Designing a nanobody against the addiction module toxin RelE

The target was the bacterial addiction module toxin RelE: MYDILGLVKAIRIHRKVTKELEDLELSLKQKLAELLALLAEGENLGMPVSRPMPVVEHGVHELRIKDHTGQFRVFYFTKNADAILVFHLFKKKTQETPAQEIELGKKRLKEMRS

The starting nanobody, numbered sequentially rather than by an antibody scheme: QLQLQESGPGLVKPSETLSLTCTVSGGSVGDRHYYWGWIRQPPGKGLEWIGHILGSTIDYYEPSLENRVTISVDTSKNQFSLKLSSVTAADTAVYYCARKRGGNDFDHRGQGTLVTVSS

Computed backbone of the complex, before any changes:
């Protein structure tokens, strides 16, 4: 058994997500940073904070965060050995995830792994 | 060693706000690894999750209650609280404060406090 401080995964964020975050409220970015820090430590967040998204790919999950401007979803991938990949961000407009977000997520995940 | 203790009025009038406080001892409400939450048990029914909060700002609520419920944290007093507005008789229940980590079940809860909504 190893010390959690000795095994901390890196967080890698898709370039497009980094640019999209620049336009978001500081309070939302701070909530995301707190959740990503827990993920980097190896915490399993679980519902309602995080849910699996196998429609994108096995090992993909979505973070479920909100601020006064709305509700947001962040796709991340846990099956990469060296890092947690954060590859898609969108503002929730409907209860179901639009097919366009699923397909863009798949494209962005492929880009990060290539 | 961790102990959770509910406090607040046991009787609330319809349409008013139910307000409860949970005092934490043997642990810190500021520990960002833990969610601090509220559950309730209406008479003759099972336990119902109300909501929980992580890191003082990251809150989640049962969808049917979301428009009426607020959970907040006071780190200086090592307490967290529940406010449930516009109560009706359906909100009569034993209320428990509780702690959990990650996606696990709650691992500690208080003894519970009965809140009756009545004229």
């Amino acid at each position: 058994m190893y010390d959690i401080l000795g095994l901390v995964k890196a967080i890698r964020i898709h370039r497009k997500v980094t640019k999209e975050l620049e336009d978001l409220e500081l309070s939302l970015k701070q909530k995301l940073a707190e959740l990503l820090a827990l993920l980097a430590e190896g915490e399993n967040l679980g519902m309602p904070v995080s849910r699996p998204m196998p429609v994108v790919e096995h090992g993909v999950h979505e973070l479920r965060i909100k601020d006064h401007t709305g509700q947001f979803r962040v796709f991340y991938f846990t099956k990469n050995a060296d890092a947690i990949l954060v590859f898609h961000l969108f503002k929730k407009k409907t209860q179901e995830t639009p097919a366009q977000e699923i397909e863009l997520g798949k494209k962005r995940l492929k880009e990060m792994r290539s | 060693q961790l102990q959770l203790q509910e406090s607040g009025p046991g009787l609330v009038k319809p349409s008013e706000t139910l307000s409860l406080t949970c005092t934490v001892s043997g642990g810190s409400v500021g520990d960002r690894h833990y969610y601090w939450g509220w559950i309730r048990q209406p008479p003759g029914k099972g336990l119902e999750w109300i909501g929980h909060i992580l890191g003082s700002t990251i809150d989640y609520y049962e969808p049917s209650l979301e428009n009426r419920v607020t959970i907040s944290v006071d780190t200086s007093k090592n307490q967290f609280s529940l406010k449930l507005s516009s109560v009706t008789a359906a909100d009569t229940a034993v209320y428990y404060c509780a702690r959990k980590r990650g996606g696990n079940d709650f691992d500690h809860r208080g003894q519970g406090t009965l809140v009756t909504v009545s004229s």

Every structure and binding effect here came from computation, and none was measured.

1. The first design was Y35F/S56F. Binder Y35 in CDR1 rested against target V49, while S56 in CDR2 had no consistent partner. After the swaps, the binder showed a predicted gain in affinity over the starting sequence and became the parent. F35 still met V49, and F56 found no lasting contact. Elsewhere, binder R32 picked up target E34 and binder I58 let go of target L35. Dropping a hydroxyl beside a valine may suit that nonpolar spot, but neither swap was tried alone, so neither can take the credit.

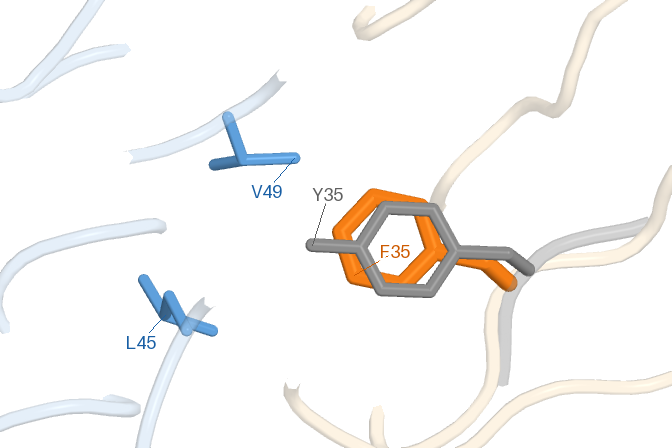
Binder Y35F near target L45 and V49, with the old side chain in gray, the new one in orange and target residues in blue. Each close-up shows one of several predicted models, with close polar atoms joined by dashes; the discussion ignores those that don't recur across predictions.

2. In H33R/G103L, binder H33 in CDR1 had hydrogen-bonded to target E41, and G103 in CDR3 had made a backbone-to-backbone hydrogen bond with target N44. Predicted binding went down versus the parent. R33 only grazed target L38, and L103 lay against target N44 and L45. Both hydrogen bonds were gone, and the arginine formed no salt bridge with E41. The new packing probably did not repay those losses.

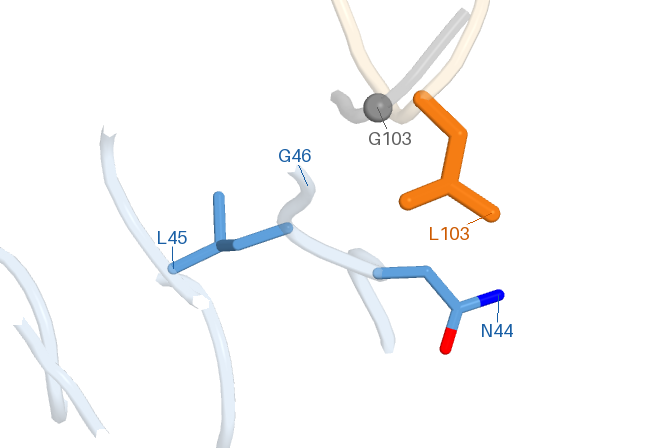
Binder G103L beside target N44, L45 and G46.

3. Y60H/Y61F changed two CDR2 tyrosines. Binder Y60 had covered target P48 and V49 and hydrogen-bonded to the backbone of target R64, while Y61 just brushed target K66. Set against the parent, the variant's modelled binding was far inferior. Yet H60 and F61 kept the same partners, and binder I58 regained target L35, so the contacts don't explain the drop. A smaller, more polar ring may cover proline and valine less well, though Y61F could also have contributed.

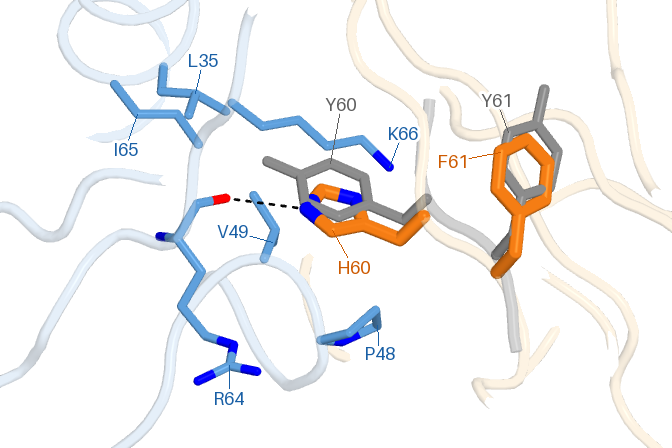
Binder Y60H/Y61F with target P48, V49, R64 and K66.

4. I58H replaced a CDR2 isoleucine that leaned on target helix residues K31 and E34. After this swap, the binder showed a loss in computed affinity relative to the parent. It also sat differently on the target, with H58 against target A37 and E41 and hydrogen-bonded to the latter. Isoleucine can pack along the carbon stems of lysine and glutamate, and a polar ring was perhaps a poor substitute there.

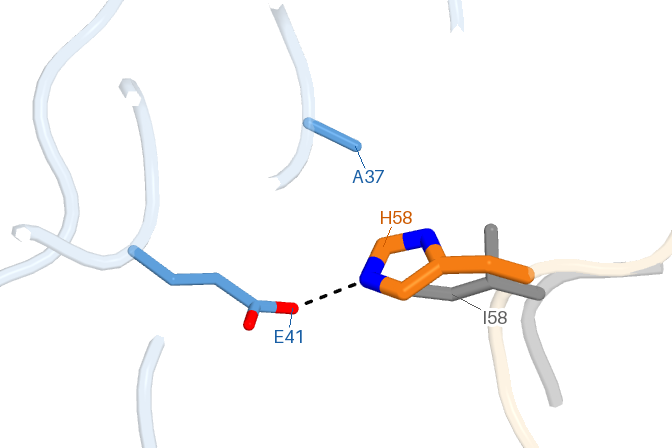
Binder I58H near target A37 and E41, with the old binder laid onto the new pose.

5. T57D altered the neighboring CDR2 position, where the threonine had only skimmed target K31. With aspartate on the binder, predicted binding went up, and this design became the parent, now carrying Y35F/S56F/T57D. D57 packed against K31 and made a backbone hydrogen bond to it. A negative charge near the lysine plausibly helped settle the loop against the helix, although no salt bridge appeared.

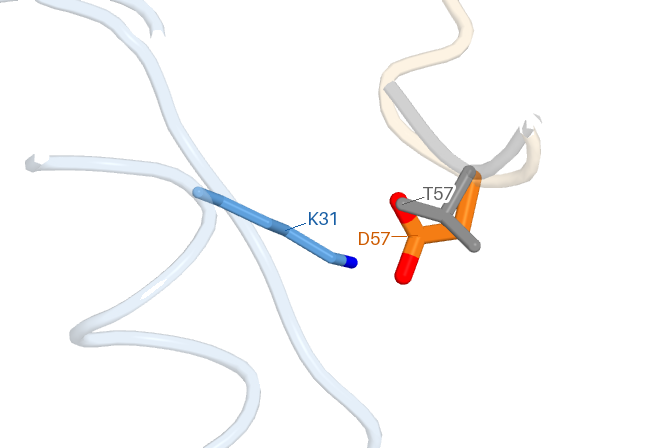
Binder T57D next to target K31.

6. G102L/G103T replaced both CDR3 glycines. Binder G102 had lightly touched target E43, N44 and L45, and G103 held the backbone bond to N44. Compared with the parent, this variant was predicted to be far inferior. L102 contacted target L38, E43 and L45 and formed a backbone bond with target G46, while binder H52 reached target P48. However, T103 touched N44 without the hydrogen bond, and binder R101 lost both its packing and its salt bridge with E43. Those losses likely outweighed the added contacts.

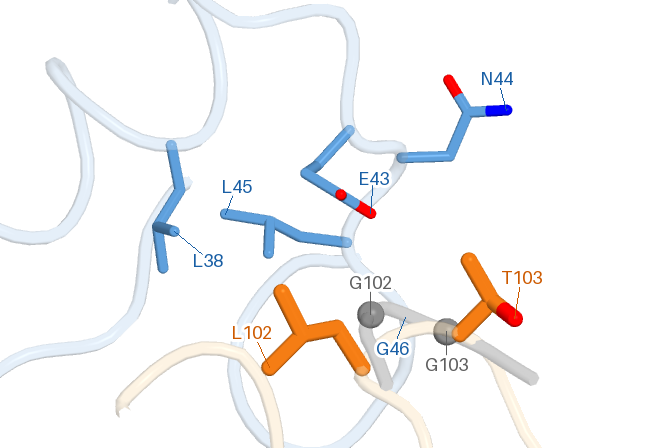
Binder G102L/G103T among target L38, E43, N44, L45 and G46.

7. G102L was then tried alone, replacing the glycine that skirted target E43, N44 and L45. After the swap, the binder showed a large loss in predicted affinity relative to the parent. L102 reached target L38 and binder H33 gained contact with E43, but binder R101 stopped packing against that glutamate. The leucine was therefore costly by itself, perhaps because the loop needs glycine's small size or backbone freedom to seat R101.

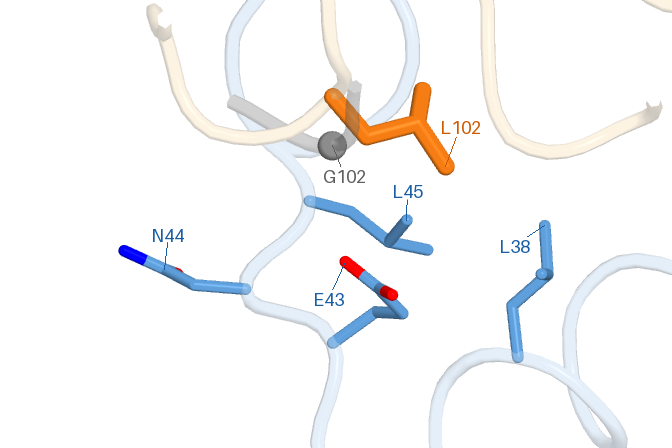
Binder G102L with target L38, E43, N44 and L45.

8. D57Y put an aromatic ring in CDR2, where the aspartate had packed against target K31 and made a backbone hydrogen bond to it. Computed binding fell versus the parent. Y57 still lay on K31 and now hydrogen-bonded to target E34, but the bond to K31 disappeared. Since threonine also fared worse than aspartate, a short acidic residue seemed the better match for this lysine.

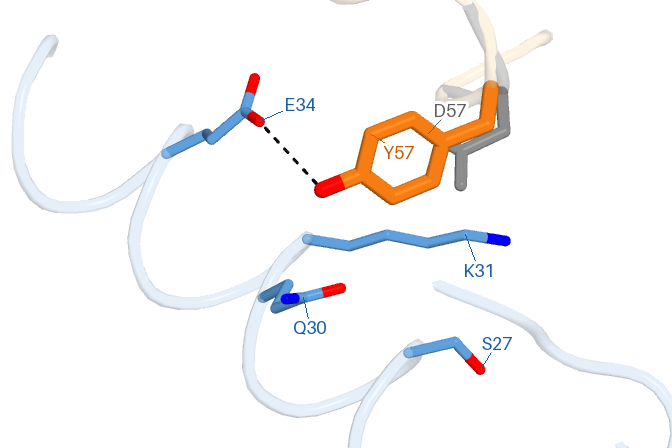
Binder D57Y alongside target S27, Q30, K31 and E34.

9. H33Y/G103T changed the CDR1 histidine bonded to target E41 and the CDR3 glycine bonded to target N44. Set against the parent, its expected binding was much weaker. Y33 kept a hydrogen bond to E41 and pressed against it and target L38, which binder F35 also reached. T103 lost the backbone bond and hardly met N44. That lost bond may have mattered, but this design could not separate the two swaps.

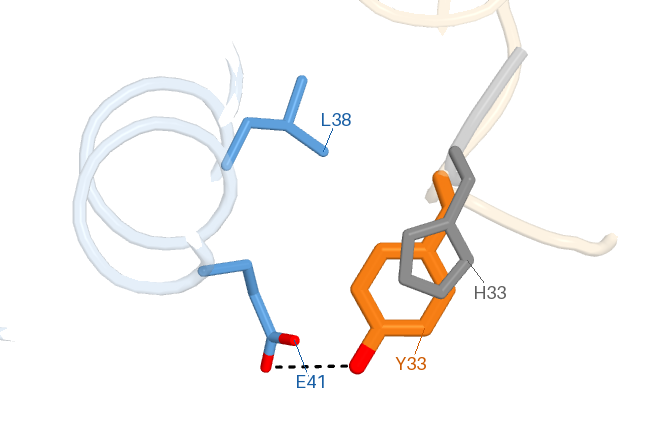
Binder H33Y beside target L38 and E41.

10. G55I/G102L replaced a CDR2 glycine with no stable target contact and the CDR3 glycine bordering target E43 to L45. After both swaps, the binder lost predicted affinity relative to the parent. I55 found no partner, and L102 met target L38, E43 and L45. Binder R32, H52 and F56 gained target L38, P48 and E34, respectively. Meanwhile, packing was lost between binder W49 and target P48, binder D57 and target K31, and binder R101 and target E43. The new contacts were apparently worth less than those they displaced.

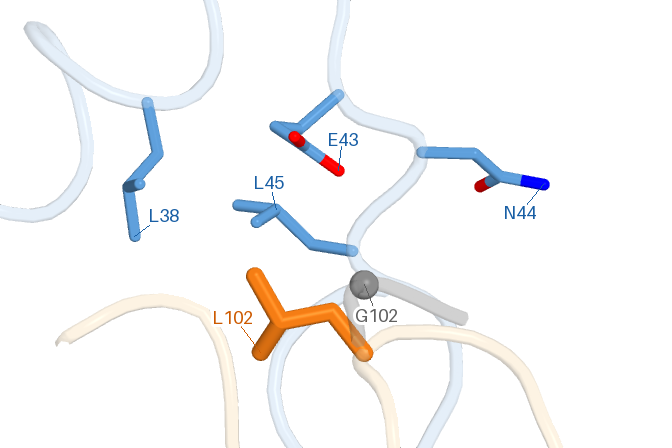
The binder's G102L swap facing target L38, E43, N44 and L45.

11. H33Y alone replaced the CDR1 histidine that hydrogen-bonded to target E41. Modelled binding went sharply down versus the parent. Y33 settled against target L38 with no bond to E41. Keeping that bond had not rescued design 9, so the larger ring itself may fit this site less well than histidine.

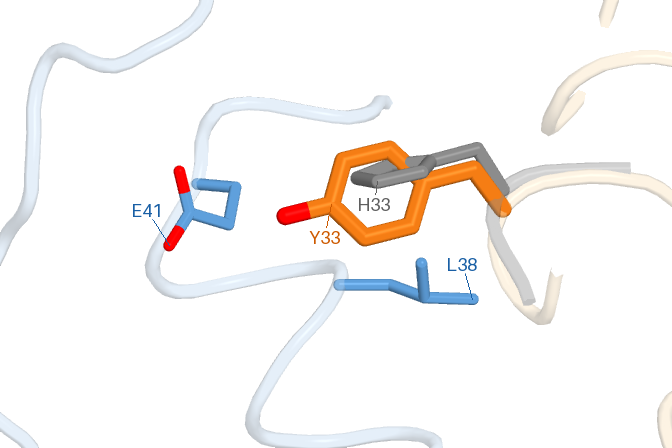
Binder H33Y with target L38 and E41.

12. In G30S/G102L, binder G30 in CDR1 had no regular target contact, and G102 in CDR3 sat at the edge of target E43, N44 and L45. Against the parent, the variant's computed binding was far inferior. S30 gained no partner, while L102 touched target L38 and E43. Binder R32 picked up L38 and binder H33 picked up E43, but binder W49 came off target P48 and binder R101 again lost its packing on E43. The resemblance to design 7 suggested that the leucine was enough to account for the drop.

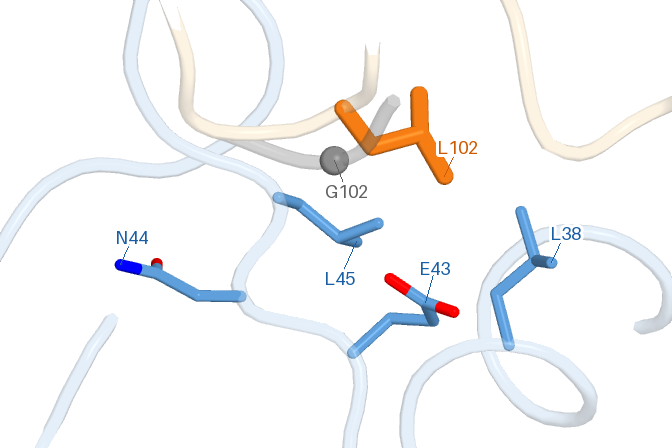
Binder G102L near target L38, E43, N44 and L45.

13. H33Y/G102L combined swaps at the histidine bonded to target E41 and the glycine beside target E43 to L45. After the pair, the binder showed a predicted loss in affinity relative to the parent. Both new side chains contacted target L38 and E43, and Y33 hydrogen-bonded to E41. Binder R32 and H52 gained target L38 and P48, respectively, while binder R101 once more lost its packing on E43. The loss was milder than with either swap alone, so the effects did not simply add, and the contacts don't clearly show why.

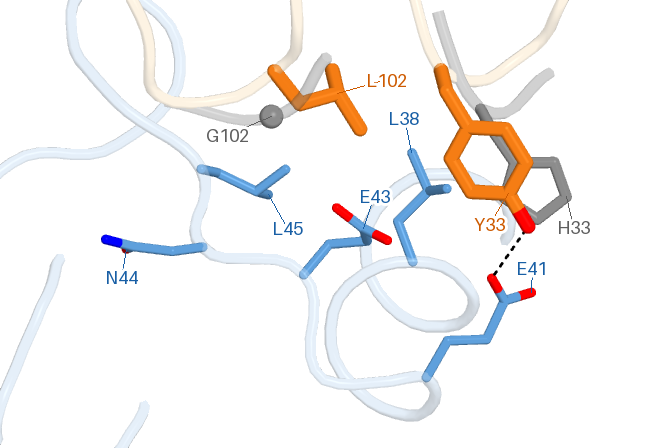
Binder H33Y/G102L with target L38, E41, E43, N44 and L45.

14. R101L replaced the CDR3 arginine that lay along target E43 and formed a salt bridge with it. With leucine on the binder, predicted binding dropped steeply versus the parent. L101 still packed against E43 but could not pair with its charge. This suggested that the salt bridge supplied much of the arginine's value.

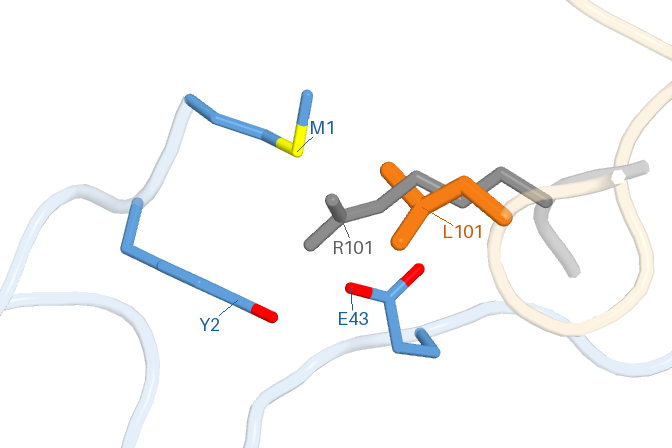
Binder R101L near target M1, Y2 and E43.

15. G103K added a long, charged side chain to the CDR3 glycine whose backbone paired with target N44. Set against the parent, its predicted binding was about the same, and the parent was kept. K103 preserved the backbone hydrogen bond and also rested against N44. Glycine was thus not essential here. What probably counted was the backbone bond, which had been absent from the earlier leucine and threonine designs.

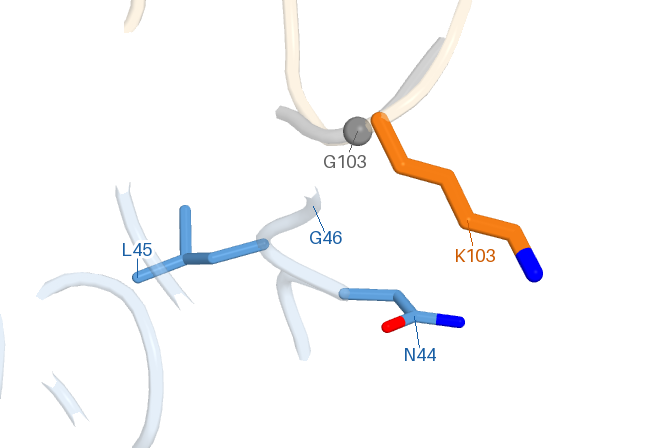
Binder G103K beside target N44, L45 and G46.

16. Y60V/G103L changed the CDR2 tyrosine that covered target P48 and V49 and bonded to the backbone of target R64, along with the CDR3 glycine paired with target N44. After these swaps, the binder showed a large loss in expected affinity relative to the parent. It could not be placed reliably on the target, so its new contacts were unknown. Valine has neither tyrosine's reach nor its hydroxyl, which is a plausible cause, but G103L may have shared the blame.

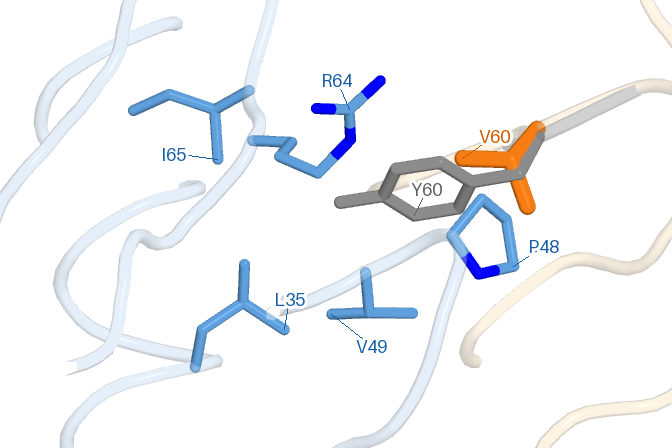
Binder Y60V near target P48, V49 and R64, with the variant laid onto the earlier design's pose.

The best overall was design 5, carrying Y35F/S56F/T57D: QLQLQESGPGLVKPSETLSLTCTVSGGSVGDRHYFWGWIRQPPGKGLEWIGHILGFDIDYYEPSLENRVTISVDTSKNQFSLKLSSVTAADTAVYYCARKRGGNDFDHRGQGTLVTVSS

Its predicted binding was far better than that of the starting nanobody, and its interface was modelled with moderate confidence.

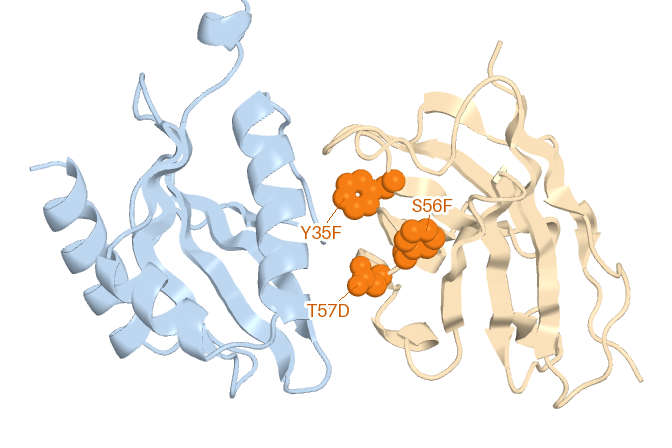
The whole final complex, with the target in pale blue, the binder in pale orange and the side chains changed from the start as orange spheres.

For this target, the predictions favored a binder that matched the exposed charges. That meant an arginine at binder position 101 for target E43, a compact hydrogen-bonding histidine at 33 for target E41, and a short acidic residue at 57 beside target K31. Binder framework residue E66 also formed a salt bridge with target K66, though it was never varied.

The favored nonpolar contacts centered on target P48 and V49, covered by the aromatic rings of binder F35, W49 and Y60, with Y60 also bonding to the backbone of target R64. F35 was favored as a pair with F56, and W49 went untested. An aliphatic residue at binder position 58 suited the target helix at K31 and E34. In CDR3, the predictions favored glycine at 102 and a residue at 103 that kept the backbone bond to target N44, as glycine and lysine did.

The predictions argued against tyrosine at binder positions 33 and 57, histidine at 58, and leucine at 101 or 102. Shrinking Y60 also looked risky, although it was only tried alongside other swaps. Reaching for target L38 never paid off, since every design that added packing there was predicted to bind less well than its parent.